# A nanobody against an ArsR/SmtB transcription factor

Our target is an ArsR/SmtB family transcription factor from Bacteroidota: MESIAAVLALAGNEVRLKMLFLLLDQQQLCVCDLADVLQMNVSAISQHLRKLKDGGVVQARKVGQTVFYTLTPALRPLVEPLLASVSIPLTASVS

We start from this nanobody, numbered sequentially along its chain: DVQLVESGGGLVQPGGSLRLSCAYSGSGLELRAMDWYRQAPGKERELVAGILARIFSSADSTNYADSVKGRFTISRDSAKNTVYLQMNSLKPEDTAVYYCNAGFAYGYGLYSYWGQGTQVTVSS

Backbone model:
């Protein structure tokens, strides 16, 4: 229950909310994947990922040279209903 | 149960070419990243080239060690579950055992595996 307050605080940013939706949908993404979809630079994406990681909302795992992010397992059932109750217009994936 | 099978090593003269293959198999696996490393006798294993599958792009990302840029090309054929390392203009200093290291997604799981290695020898 205390984790829901942290999720809500972090999800109060449009970029981070979109990132949570993408991570739920795709399960595992790297910084470059998020930058591609959200049309943002890697530095900006990394800052948001740092906030989500520090808040315990995402976990990072390195495979070879690449770091992948996923929703913290215990939080997935909590995040799914929150995102299902919100209609989120994602940036067009490819223009 | 993931299997990585490296092939294509051998003996070649300086200036020659070889193509290494890393074939993978396993039900439900999605290749997310593959790196080639090499280890020469008495030296530490070093990164040679890497390929990253971009989920929202039609093109993979590739990267190379400075010592092989312009001579080596990493690529993949998803239909054949194989990643290739094309090695051109080979030099004696490229002599090493070459290893593939692959990262796979399976649901929320992310798993890393190493191949057994293939010998590349560049000698006149």
């Amino acid at each position: 229950m205390e984790s829901i307050a942290a999720v809500l605080a972090l999800a109060g940013n449009e970029v981070r909310l979109k990132m949570l939706f993408l991570l739920l949908d795709q399960q595992q993404l790297c910084v470059c994947d998020l930058a591609d979809v959200l049309q943002m630079n890697v530095s900006a994406i990394s800052q948001h990922l740092r906030k989500l990681k520090d808040g315990g909302v995402v976990q990072a795992r390195k495979v070879g040279q690449t770091v992948f992010y996923t929703l913290t397992p215990a939080l997935r059932p909590l995040v799914e209903p929150l995102l299902a109750s919100v209609s989120i217009p994602l940036t067009a994936s490819v223009s | 149960d993931v299997q990585l099978v490296e092939s294509g090593g051998g003996l070649v003269q300086p200036g020659g070419s070889l193509r290494l293959s890393c074939a993978y198999s396993g039900s439900g696996l999605e290749l997310r990243a593959m790196d080639w490393y090499r280890q020469a006798p008495g030296k530490e294993r070093e990164l040679v080239a890497g390929i990253l599958a971009r989920i929202f792009s039609s093109a993979d990302s590739t990267n190379y060690a400075d010592s092989v840029k312009g001579r080596f090309t990493i690529s993949r054929d998803s239909a054949k579950n194989t990643v290739y390392l094309q090695m051109n203009s080979l030099k004696p200093e490229d002599t090493a055992v070459y290893y593939c290291n692959a990262g796979f997604a399976y649901g929320y799981g992310l798993y890393s595996y190493w191949g057994q290695g293939t010998q590349v020898t560049v000698s006149s």

The site has three parts. A target helix presents Cys32, Asp33, Asp36 and Val37, mainly to the binder's CDR2. A target loop carrying Gln28 meets CDR1 and CDR3. Two target strands offer Arg61, Val63, Thr66 and Phe68, with Gln65 in the turn between them.

Every structure and outcome you will see is a computed prediction, untested by experiment. We compare each variant with the incumbent, the best design so far.

## CDR3 and the Gln28 loop

The N101R+Y108F+L110K+Y111F form of the binder is predicted to grip the target far less tightly. It has no reliable pose, so we reason from the old contacts. Binder Leu110 lies against target Gln28, Arg61, Val63 and Phe68. Lysine would bring a positive charge onto that largely greasy patch, beside an arginine. That is a plausible cause, though three other substitutions come with it.

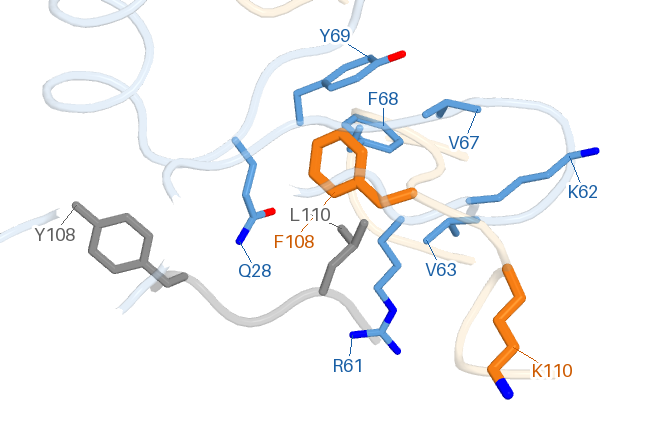
Y108F and L110K, laid onto the incumbent's pose near target Gln28, Arg61, Val63 and Phe68, with old side chains gray, new ones orange and target residues blue. In every panel, a dashed line is a polar contact in that particular model; the text counts only contacts that most of the models share.

The R32I+Y108F variant shows greatly reduced predicted binding, again without a dependable pose. In CDR1, binder Arg32 forms a salt bridge with target Asp33, hydrogen-bonds to the Gln28 backbone and rests on Phe68. Isoleucine can make neither polar link. Binder Tyr108, against target Gln27 and Arg76, also loses its hydroxyl, and we cannot separate the two effects.

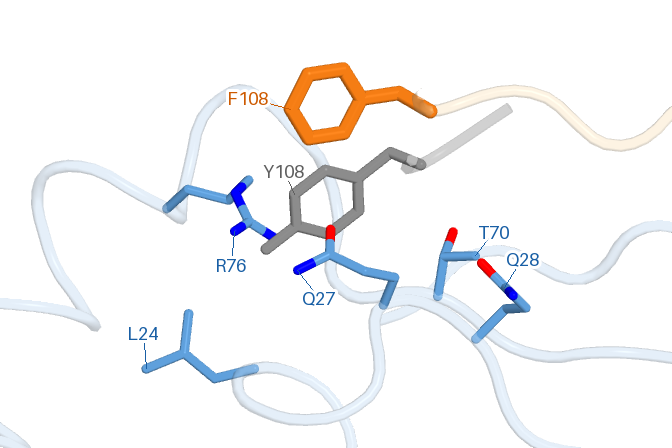
Y108F beside target Leu24, Gln27, Gln28, Thr70 and Arg76.

## The Gln65 turn and the acidic helix

Introducing D35L+R54L sharply lowers the predicted affinity and leaves the pose uncertain. Binder Asp35 hydrogen-bonds to target Gln65, while binder Arg54 touches Cys32 and pairs with Asp36. Leucine side chains offer neither hydrogen bonds nor charge, so probably the partners at both places go unsatisfied.

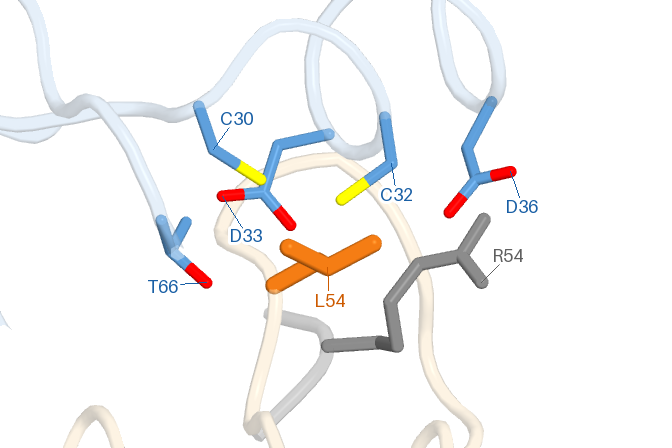
R54L, laid onto the incumbent's pose near target Cys32, Asp33 and Asp36.

With D35K+G103Q+G107E+G109F, the binder is expected to bind far more loosely, and no clear placement emerges. The charge facing target Gln65 reverses, and three CDR3 glycines acquire large side chains. Two of them, Gly107 and Gly109, hydrogen-bond to target Gln28 through their backbones, so crowding could disturb that close approach.

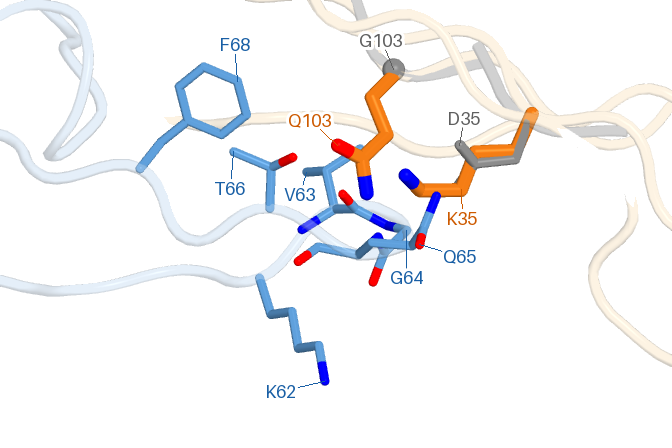
D35K and G103Q, laid onto the incumbent's pose near target Val63, Gly64, Gln65 and Phe68.

Next comes F56I+G109S, whose predicted binding is judged worse. Binder Phe56 spreads across target Gln26, Leu29, Asp33 and Val37, whereas the smaller isoleucine reaches only Leu29 and Val37. Binder Arg54 picks up Asp33, but Ile55 lets go of it. In CDR3, positions 108 and 109 lose their backbone bonds to target Gln28. Reduced coverage by CDR2 is one likely cost.

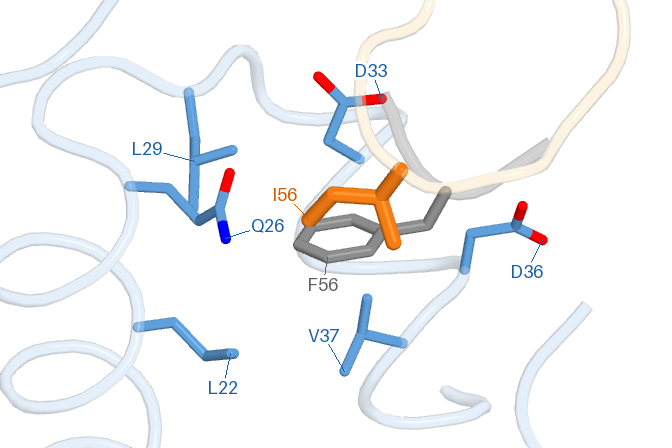
F56I beside target Gln26, Leu29, Asp33 and Val37.

The D35E+Y111H form is modelled to grip about as tightly as the incumbent, which stays. Binder Glu35 keeps the acid, touches target Gly64 and Gln65, and bonds to the Gln65 backbone. Hydrogen bonds from binder Asn63 and Gly109 disappear, and position 111 makes no lasting contact with either side chain. A longer acid seems acceptable here.

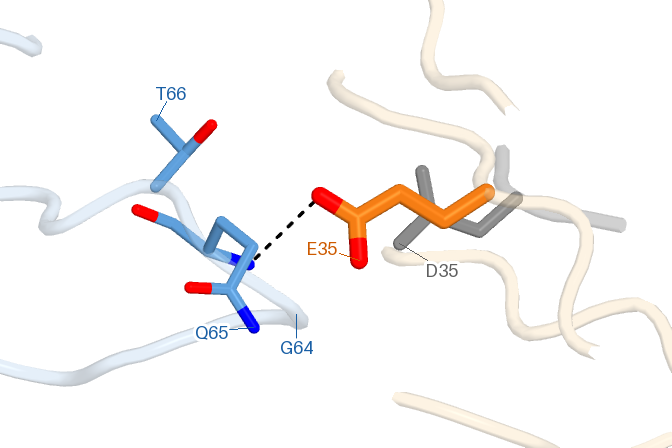
D35E beside target Gly64, Gln65 and Thr66.

## The packing surfaces of CDR2 and CDR3

The G107N+G109S+L110Y+Y111N variant shows much weaker computed binding and no trustworthy pose. Both glycines beside target Gln28 gain side chains, and a bulky tyrosine replaces the leucine against Val63 and Phe68. There may be too little room, but we cannot single out one substitution.

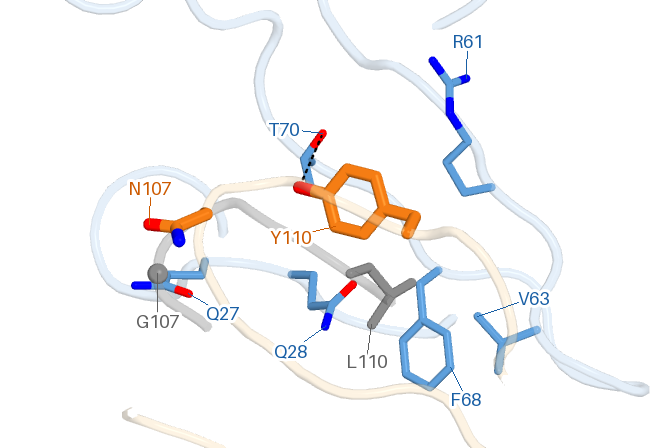
L110Y and G107N near target Gln28, Arg61, Val63 and Phe68.

Introducing I55P+A105G keeps the predicted affinity about level, and the incumbent remains. Binder Pro55 still rests on target Asp33 but gives up the backbone hydrogen bond, as we might expect from a residue without an amide hydrogen. Position 105 only grazes target Gln28, before and after. Binder Tyr108 loses its bond to Gln28, while Arg32 gains one and Arg54 bonds to the Cys32 backbone, perhaps balancing the losses.

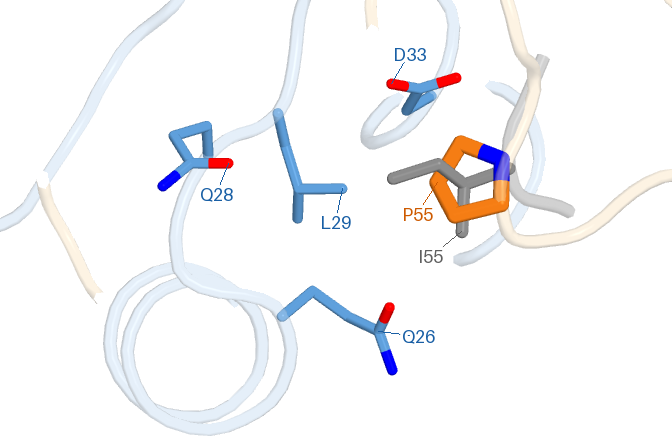
I55P beside target Gln26, Leu29 and Asp33.

For L52M+F56M, the prediction is looser binding, with the pose unresolved. Binder Leu52 sits on target Thr66, and Phe56 covers the patch around Leu29 and Val37. Methionine is hydrophobic too, but its flexible chain may be a poor stand-in for a branched side chain or a flat ring.

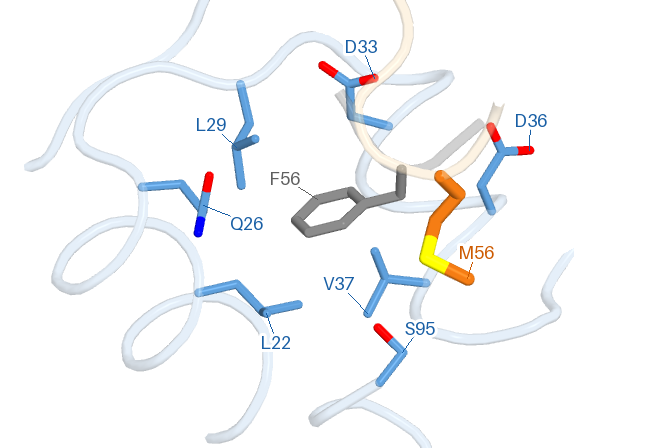
F56M near target Gln26, Leu29, Asp33 and Val37.

Set against the incumbent, D35T+L52E is judged worse in predicted binding. Binder Thr35 only brushes target Gly64 and Gln65, and the hydrogen bond is gone. Binder Glu52 still touches target Thr66, but puts a charge where leucine sat. Either change could be costly.

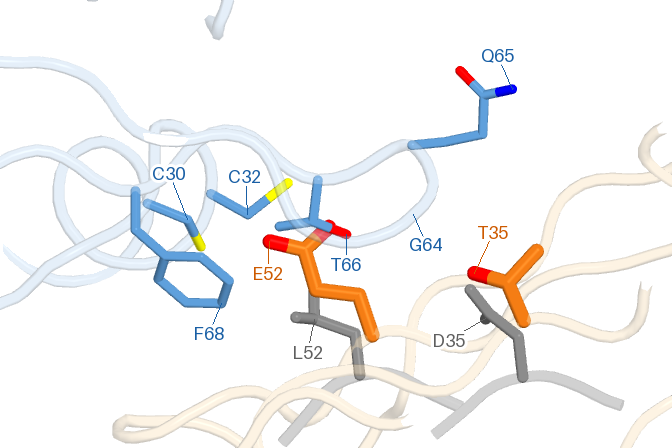
L52E and D35T near target Gly64, Gln65, Thr66 and Phe68.

The L52G+Y111M form is expected to grip far less tightly, and its position on the target is uncertain. Binder Tyr111 has no stable contact and has already accepted histidine, so suspicion falls on position 52. Glycine removes the side chain against target Thr66 and may loosen CDR2.

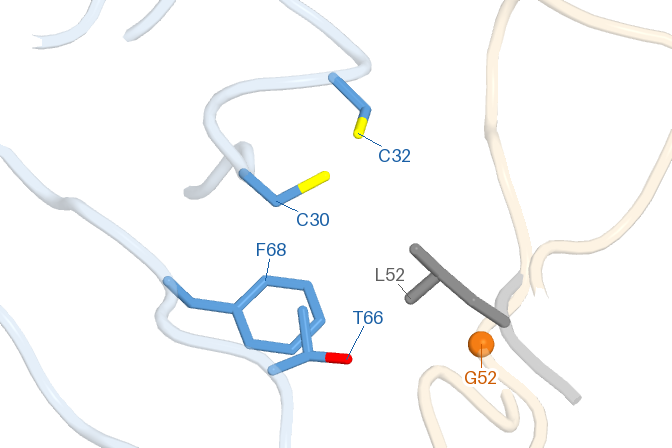
L52G near target Cys32, Thr66 and Phe68.

## CDR3 along the strands

The G103A+L110I variant shows improved predicted binding and becomes the incumbent. Binder Gly103 hardly reaches target Val63, but alanine's methyl group meets both Val63 and Phe68. Binder Ile110 stops packing against target Arg61, yet keeps its backbone bond there and its contacts with Gln28, Val63 and Phe68.

Elsewhere, binder Leu52 shifts from target Thr66 to Cys32. At target Gln28, binder Arg32 and Ala105 gain contacts while Tyr108 and Gly109 lose their backbone bonds. Better filling of the hydrophobic patch is a reasonable inference, with the credit belonging to the pair.

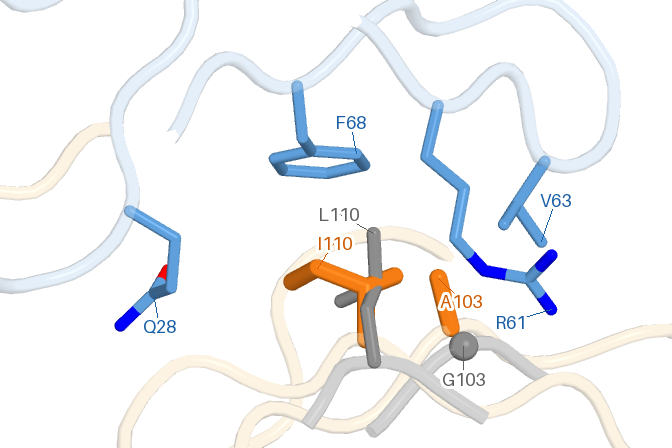
L110I and G103A beside target Gln28, Arg61, Val63 and Phe68.

Introducing R54I+S57L+G107S+S112Y into this new incumbent greatly lowers its computed affinity, leaving no convincing pose. Binder position 54 loses its salt bridge to target Asp36, and position 57, beside the same acid, turns hydrophobic. In CDR3, Gly107 gains a side chain near target Gln28, and tyrosine may overfill the space where Ser112 meets Val63.

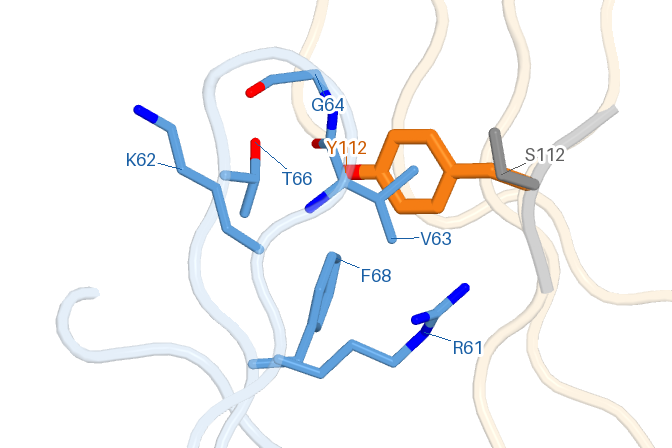
S112Y, laid onto the incumbent's pose near target Arg61, Val63 and Phe68.

With G107D+S112N, binding is predicted to be looser. Binder Asn112 still touches target Val63, but Asp107 loses glycine's glancing contact with Gln27 and Gln28. Binder Ala103 leaves target Phe68, and Arg32 and Ala105 each lose a contact with Gln28. This suggests a shift of CDR3 that undoes some of the recent packing.

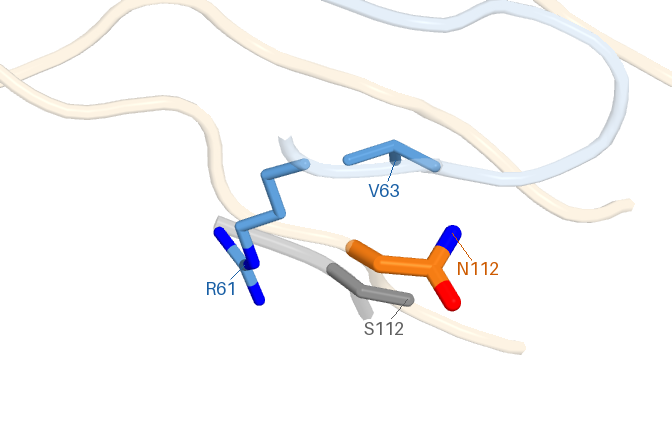
S112N beside target Arg61 and Val63.

## The rim around Asp36 and Gln26

Now take S57R+G109K. Its predicted binding is judged better, and we carry both substitutions forward. Binder Ser57 scarcely reaches target Asp36, whereas arginine lies against it and forms a salt bridge. Binder Lys109 has no persistent contact, and Ile110 trades target Val63 for Arg61. The new charge pair is the likeliest explanation, although no variant isolates it.

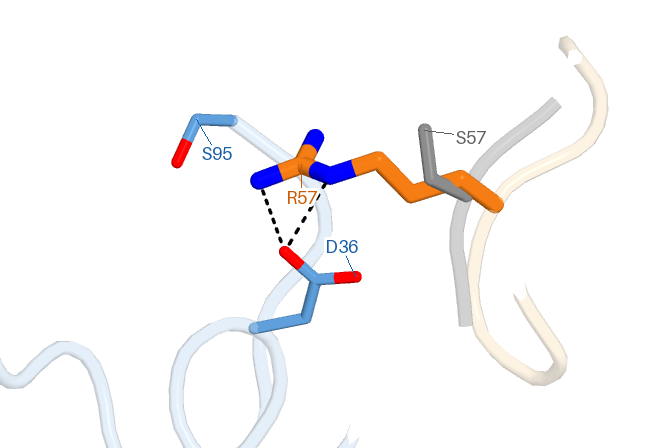
S57R beside target Asp36 and Ser95.

The E30R+A53V+F104L+A105G form is modelled to grip more tightly and takes over as incumbent. In CDR1, Glu30 has no steady partner, but arginine donates a hydrogen bond to the backbone of target Gln26. Binder Val53 only skims target Asp33, as alanine did, and position 104 remains out of contact.

Binder Gly105 and Ile110 ease away from target Gln28, while Arg32 bonds to its backbone, Ala33 meets Phe68 and Leu52 returns to Thr66. Arg30 supplies the clearest direct gain, but all four substitutions may contribute.

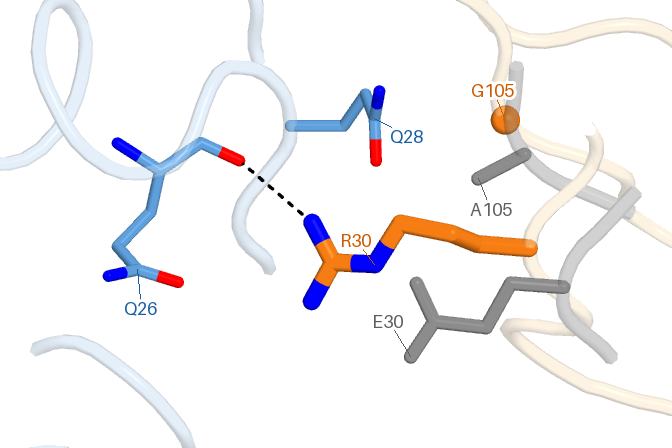
E30R and A105G beside target Gln26 and Gln28.

The R30D+D35S+F56Y+I110T variant shows far poorer predicted binding and no reliable pose. Binder Asp30 cannot donate arginine's bond to target Gln26, and Ser35 may be too short for Gln65. Tyr56 and Thr110 bring hydroxyls onto the largely nonpolar patches around target Leu29 and Phe68. Any of these could matter, and the incumbent stands.

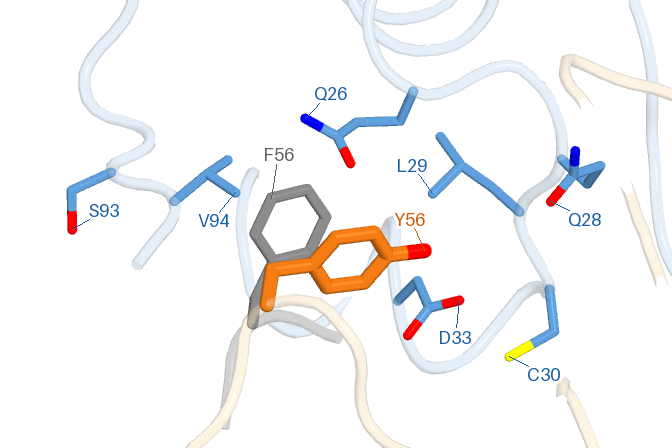
F56Y, laid onto the incumbent's pose near target Gln26, Leu29, Asp33 and Val94.

## What this target wants

The best design overall carries E30R+A53V+S57R+G103A+F104L+A105G+G109K+L110I. It has a confidently modelled interface and is predicted to bind far better than the starting nanobody.

Here is its sequence: DVQLVESGGGLVQPGGSLRLSCAYSGSGLRLRAMDWYRQAPGKERELVAGILVRIFRSADSTNYADSVKGRFTISRDSAKNTVYLQMNSLKPEDTAVYYCNAALGYGYKIYSYWGQGTQVTVSS

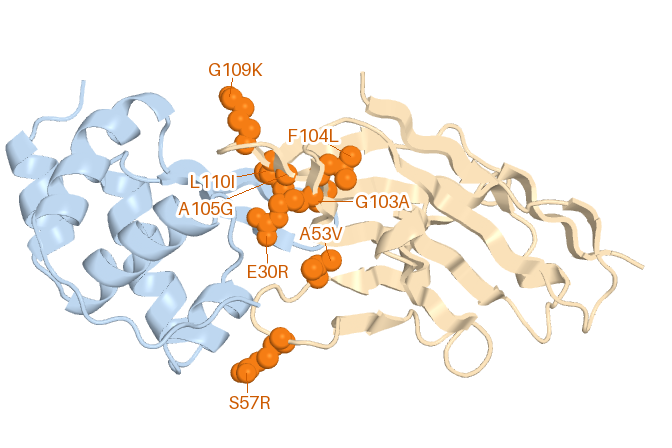
The whole final complex, with the target pale blue, the binder pale orange and side chains that differ from the start as orange spheres.

The predictions favor arginines at binder positions 32, 54 and 57, facing target Asp33 and Asp36, and another at 30, reaching the Gln26 backbone. They favor an acid at binder position 35 to hydrogen-bond with target Gln65.

For packing, they favor binder Phe56 over target Leu29 and Val37, Leu52 on Thr66 and Phe68, and Ala103 with Ile110 on the strands around Phe68. Binder Tyr108 is worth keeping, since it ends up against target Leu24, Gln27, Leu71 and Arg76. So are the small Gly107 beside target Gln28 and Ser112 on Val63.

Because the substitutions always come in groups, the cautions are inferences too. The predictions argue against trading the salt bridges for hydrophobic side chains, placing charge or hydroxyls on the nonpolar patches, and adding bulk where CDR3 runs close to the target.